# Nanobody variants against methylmalonyl-CoA mutase

The target is methylmalonyl-CoA mutase: MGGSSAVRVVVAKPGLDGHDRGVKVVVRALRDAGVEVVYTGLRQTPEMVVSAALEEDADAIGLSVLSGAHMTIFSRVMELLAENDARDITVFGGGIIPEADVPELTDMGVAKVFTPGTPTTEISDWVRENVHSLHAGTGSG

The starting nanobody, numbered sequentially rather than by an antibody scheme, is: QLQLVESGGGLVQAGGSMRLSCAASRNIKHSAAGWHRQAPGKQRELVAKIRGTKTNYADSVKGRFTISRDNTKNTVYLQMNSLKVEDTAVYYCAAVDSRELKYYWGQGTQVTVSS

Predicted structure:
Amino acid sequence: MGGSSAVRVVVAKPGLDGHDRGVKVVVRALRDAGVEVVYTGLRQTPEMVVSAALEEDADAIGLSVLSGAHMTIFSRVMELLAENDARDITVFGGGIIPEADVPELTDMGVAKVFTPGTPTTEISDWVRENVHSLHAGTGSG
Amino acid sequence: QLQLVESGGGLVQAGGSMRLSCAASRNIKHSAAGWHRQAPGKQRELVAKIRGTKTNYADSVKGRFTISRDNTKNTVYLQMNSLKVEDTAVYYCAAVDSRELKYYWGQGTQVTVSS
Repeated sequence: MGGSSAVRVVVAKPGLDGHDRGVKVVVRALRDAGVEVVYTGLRQTPEMVVSAALEEDADAIGLSVLSGAHMTIFSRVMELLAENDARDITVFGGGIIPEADVPELTDMGVAKVFTPGTPTTEISDWVRENVHSLHAGTGSG
Repeated sequence: QLQLVESGGGLVQAGGSMRLSCAASRNIKHSAAGWHRQAPGKQRELVAKIRGTKTNYADSVKGRFTISRDNTKNTVYLQMNSLKVEDTAVYYCAAVDSRELKYYWGQGTQVTVSS
């Protein structure tokens, strides 16, 4: 644990989707911006994703999901975080998510949903500006 | 705004023990909380962190310090045993407000370990 100053993000592509080109680009962009990223890979369950975030002491979870499963996946992740007293973990999302569903995702506590065309620099900037971390705290006194 | 107030600091002999308290102005049960310290001329460093039942410690304090909390009092504790002169620092409580996803700091409490 000792003294890490980087924001740590677990990135996952849950469900049965086998396509990860876009998420790997985002993972690379986050790492290039100085974010510690744990990419869990494809076909992770919400339980596996939250377990990884807790074990890695993550500050945030990024979910790349397809339409159809997105509401169930996000809802289950949020429920698991609440059950583990980990509501401080920021959840954000991307992939193919209908715009009409974004308000409901926001109401359940998802901090941000990115559209498929969002530049990766916008994603990395958002993470650096909006994800808070106790272990990445300031050195000022 | 979440407010955090530290107490329990003071002067202690090397090898001694001390418990710090951090009182929160509202419920922080579902939030990560932690203790940082800043020695003179040094950068502030994370000492201990708690989230739910999971705890994490800096290598320099493992086995000697224990973080805990009492959610009925909205309070986070740092039990410090086997204190060393090197532990001399201002200790700051920090916690994340889960509603804002934003962390807050207390004012700090001085711990001085004399040889």

All structures and all gains or losses in binding described here are computed predictions, and none has been checked by experiment.

## 1. H30F/A32L

What happens when the binder's CDR1 takes on larger hydrophobic side chains through H30F/A32L?

Predicted binding is weaker than for the starting nanobody, which remains the working design. Binder H30 hydrogen-bonds to target D85, rests against target R87 and pairs with its backbone. Binder A32 sits against target D88 and makes a backbone hydrogen bond to it. The variant has no reliable modelled pose, so its contacts are unknown. Phenylalanine lacks histidine's hydrogen-bonding groups and leucine needs more room than alanine, but this variant cannot separate the two effects.

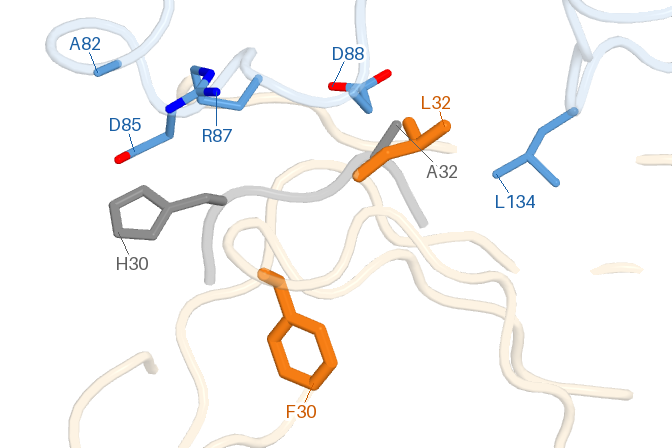
H30F/A32L near target A82, D85, R87, D88 and L134, with old side chains in gray, new ones in orange and target residues in blue. These views use one predicted model apiece and draw its polar contacts as dashes; the description keeps to bonds found in a majority of the models.

## 2. S31R

How does S31R, which places a long cationic side chain in CDR1, affect the design?

The predicted effect is strongly negative, and the edit is dropped. Binder S31 only grazes target D85 and D88. Arginine might seem a natural partner for these aspartates, yet the variant cannot be placed on the target with confidence. Complementary charge helps only if the side chain fits, and this position may lack the room.

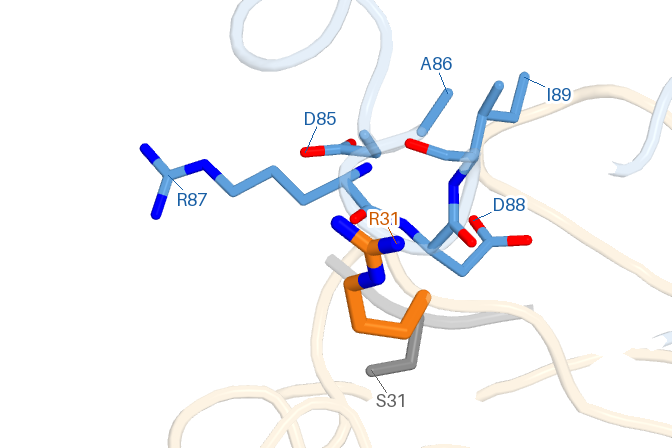
S31R laid onto the working design's pose, beside target residues D85 through I89.

## 3. A32V

What follows from A32V, a modest increase in size within CDR1?

It is predicted to impair binding, so alanine stays. Binder A32 lies close enough to target D88 for both packing and a backbone hydrogen bond, whereas the valine variant yields no dependable pose. Valine branches right beside the backbone, and its extra bulk may obstruct that close approach.

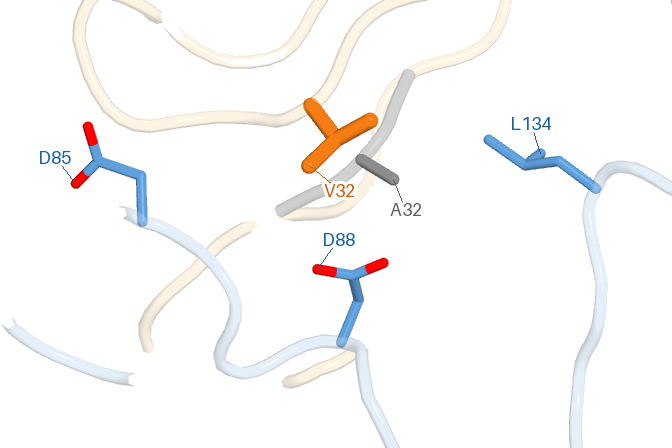
A32V with target D85, D88 and L134.

## 4. H30Y/L101V

How does the binder fare with H30Y in CDR1 and L101V in CDR3?

The variant scores far below the working design, and neither edit is kept. Binder H30 engages target D85 and R87, while binder L101 lies against target D88 and T90 and makes a backbone hydrogen bond to target H132. The new arrangement is too uncertain to interpret. Tyrosine may be too large for the histidine's place, or valine too short to stand in for leucine, and either or both could be responsible.

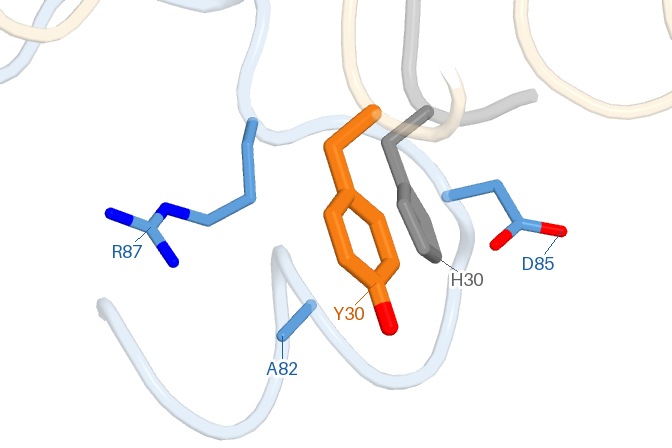
The H30Y edit with target A82, D85 and R87.

## 5. R51I

What does R51I, an exchange of charge for a hydrophobic group in CDR2, do?

It is predicted to be highly damaging and is set aside. Binder R51 forms salt bridges with target D57 and D88, hydrogen-bonds to the backbone of target A58, and lies along target A86, D88 and I89. No trustworthy pose emerges with isoleucine. Its side chain can supply none of those polar bonds, which would probably leave the acidic patch poorly compensated.

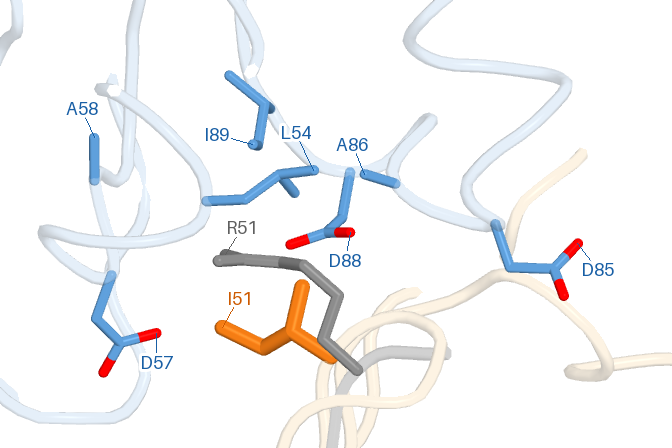
R51I superimposed on the working design's pose, among target residues including D57, A58, A86, D88 and I89.

## 6. R51K

What if the same position keeps its positive charge, through R51K?

Predicted binding is again much weaker, and R51 is retained. The lysine variant also lacks a convincing pose, which suggests that charge alone is insufficient. Arginine's flat guanidinium group donates hydrogen bonds in several directions, while lysine's single amino group probably cannot serve target D57, D88 and the A58 backbone together.

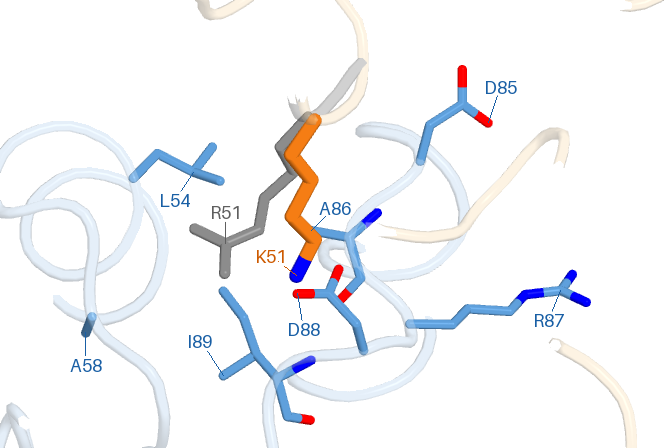
R51K laid onto the working design's pose, near target residues including A58, A86, D88 and I89.

## 7. A33V

How does the design respond to A33V, which enlarges another CDR1 alanine?

The edit is predicted to improve binding and enters the working design. Binder residue 33 only brushes target L134, whether alanine or valine, and the contact changes occur elsewhere in the loop. Binder K29 gains a salt bridge with target D85, and binder H30 settles against target A82 and D85. In exchange, H30 loses its hydrogen bonds to target D85 and the R87 backbone, and binder A32 loses its backbone bond to target D88. Valine may therefore act indirectly, by shifting how CDR1 sits.

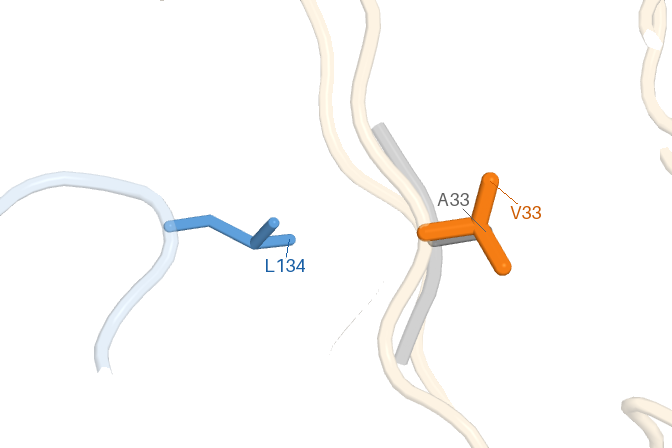
A33V with target L134.

## 8. G34L

With V33 in place, what comes of G34L at the next binder position?

The variant scores far below the working design, so glycine stays. Binder G34 makes only glancing contact with target L134, and the leucine variant has no well-defined placement. Glycine fits tight spaces and permits unusual backbone angles, so leucine may crowd the target's L134 or disturb the nanobody's own structure.

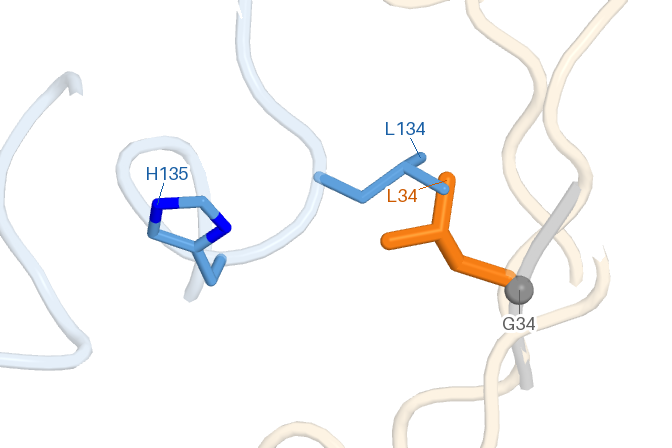
G34L overlaid on the working design's pose, beside target L134 and H135.

## 9. S31K/A32I

What is the effect of pairing a cation with a branched hydrophobic residue in CDR1, as S31K/A32I?

The pair is predicted to impair binding severely and is discarded. In the working design, binder S31 lightly touches target D88, and binder A32 skims target D88 and L134. The variant's contacts cannot be assigned reliably. Neither edit is isolated here, but the result agrees with S31R and A32V in suggesting that this stretch prefers small residues.

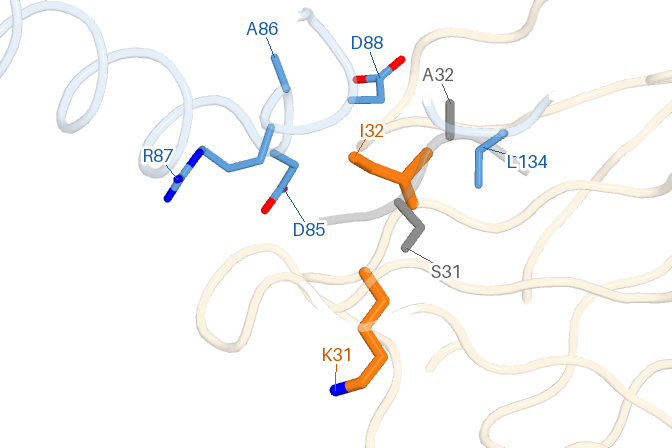
S31K/A32I with target D85, A86, R87, D88 and L134.

## 10. G52N

How does G52N, which adds a polar amide to CDR2, change the prediction?

Predicted binding becomes much weaker, and the working design is unchanged. Binder G52 scarcely reaches target N84 and D85. Asparagine could in principle hydrogen-bond to either, but no credible pose supports that. One possibility is that glycine allows a loop shape that positions the neighbouring binder R51.

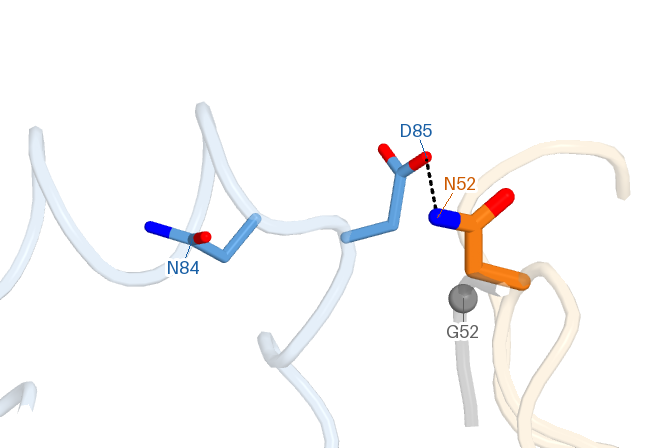
G52N with target N84 and D85.

## 11. K54R/S98A

What do two conservative edits, K54R in CDR2 and S98A in CDR3, do together?

The predicted effect is positive, and both join A33V in the working design. Binder K54 hydrogen-bonds to the backbone of target L54, whereas the new arginine leans against that leucine. Binder residue 98 rests on target R87 both before and after losing its hydroxyl. Arginine offers a broader packing surface and alanine is easier to bury than serine, but the contacts do not show which edit matters.

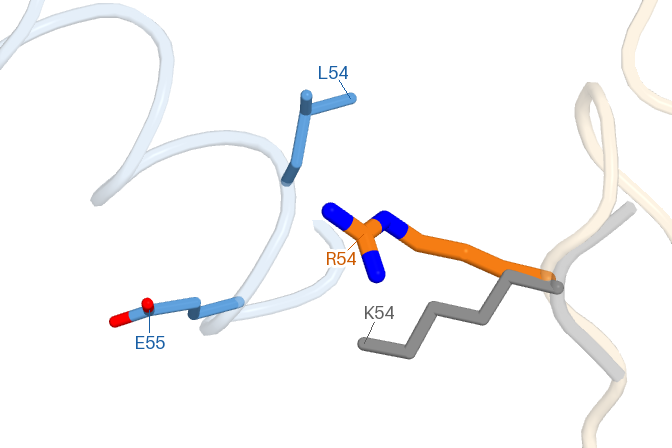
The binder's K54R edit with target L54 and E55.

## 12. K102Y

What happens when K102Y replaces a CDR3 lysine with an aromatic ring?

The edit is predicted to be very damaging, so K102 remains. Either side chain makes only marginal contact with target H132, but the surrounding contacts rearrange. Binder A98 trades target R87 for D88, while binder V96 and L101 lose their packing against D88. L101 also gains a backbone hydrogen bond to target H132. The cost plausibly comes from a less favorable seating of CDR3 as a whole.

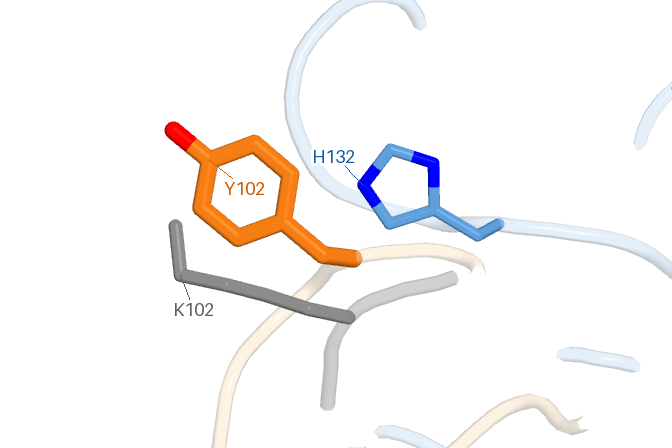
K102Y with target H132.

## 13. Y103L

How does the design fare when Y103L swaps a CDR3 ring for a smaller aliphatic side chain?

Predicted binding is much stronger, and the edit is carried forward with A33V/K54R/S98A. Binder Y103 presses against target H132 and L134, whereas leucine only skims target H132, S133 and L134. Binder V96 also loses its packing against target H132. These thinner contacts do not explain the gain, although the smaller residue may relieve crowding.

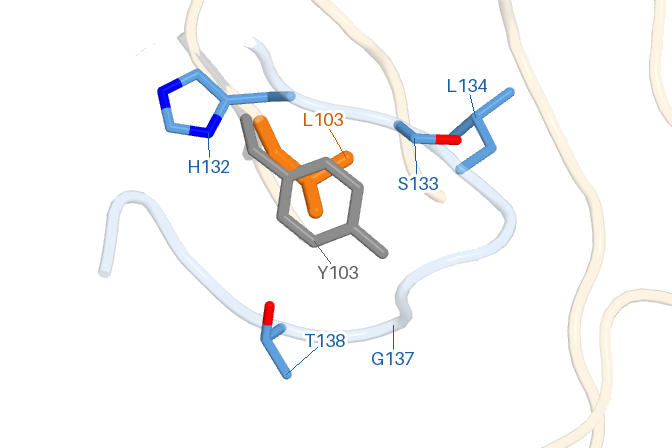
Y103L with target H132, S133, L134, G137 and T138.

## 14. A32L

What does A32L do as a single edit to the current working design?

Its predicted effect is negative, and alanine is kept. Binder A32 rests against target D88. Leucine preserves that contact and also reaches target L134, but binder K49 stops packing against target D57. The added bulk may nudge the binder out of its preferred position, consistent with the poorer predictions for every variant that enlarges residue 32.

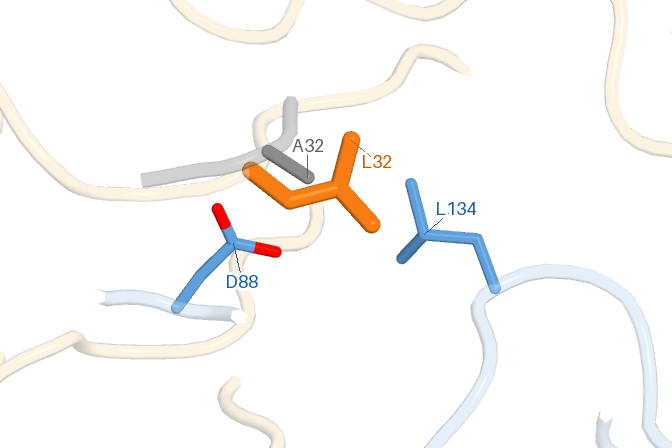
A32L with target D88 and L134.

## 15. N56Y

What results from N56Y, which puts an aromatic side chain in CDR2?

The edit is predicted to be tolerated, with essentially no change in binding, and is not adopted. Binder N56 lies against target M1, while tyrosine meets target H135 instead. Binder framework residue L46 also loses its packing against M1. The gained and lost contacts appear roughly to cancel.

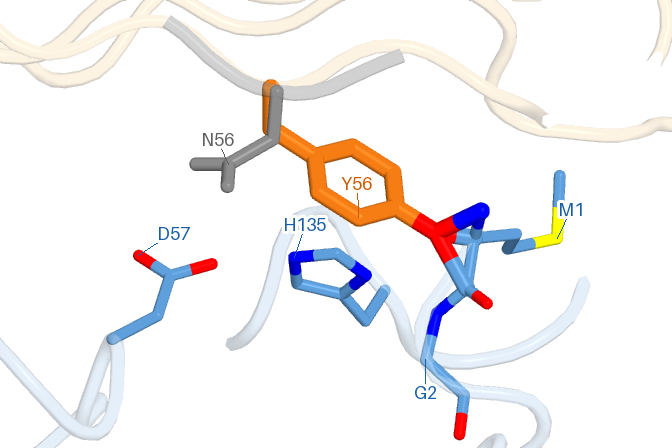
N56Y with target M1, G2, D57 and H135.

## What the target wants from a binder

The best design overall carries A33V/K54R/S98A/Y103L, and its predicted binding is far stronger than that of the starting nanobody, with a confidently modelled interface.

Its sequence is: QLQLVESGGGLVQAGGSMRLSCAASRNIKHSAVGWHRQAPGKQRELVAKIRGTRTNYADSVKGRFTISRDNTKNTVYLQMNSLKVEDTAVYYCAAVDARELKLYWGQGTQVTVSS

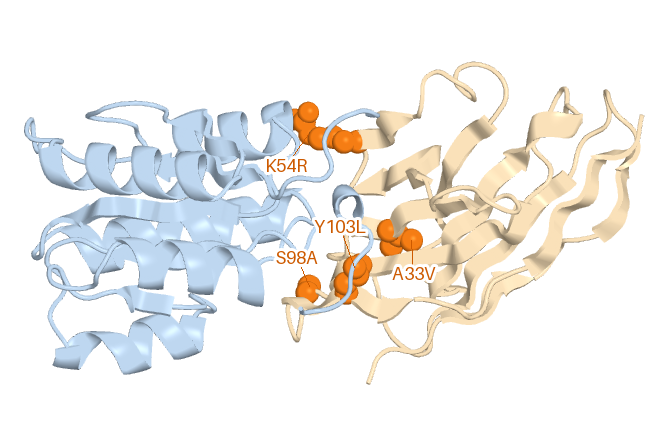
The whole final complex, with the target in pale blue, the binder in pale orange and the side chains changed by A33V/K54R/S98A/Y103L as orange spheres.

The predictions favor well-placed positive charges facing the target's aspartates. Binder R51 bridges target D57 and D88, and neither lysine nor isoleucine replaces it. Binder K49 pairs with target D57 and binder K29 with target D85, although neither lysine is varied here. Binder H30 adds packing against target A82, D85 and R87 and a backbone hydrogen bond with target D88.

Around these charges, the modelled interface relies on small and medium aliphatic side chains. Binder V96, A98 and L101 together cover target R87, D88, T90 and L134, while binder framework residues H36 and L46 also hold L134. The predictions prefer valine to alanine at binder position 33 and strongly prefer leucine to tyrosine at 103. Binder R54 and A98 are supported only as a pair, and position 56 accepts asparagine or tyrosine.

The predictions disfavor enlarging binder S31, A32, G34 or G52, and likewise replacing K102 with tyrosine. Phenylalanine or tyrosine at binder position 30 and valine at 101 are suspect, though each appears only alongside another edit. On this target, a position with little direct contact is not necessarily an empty space to fill.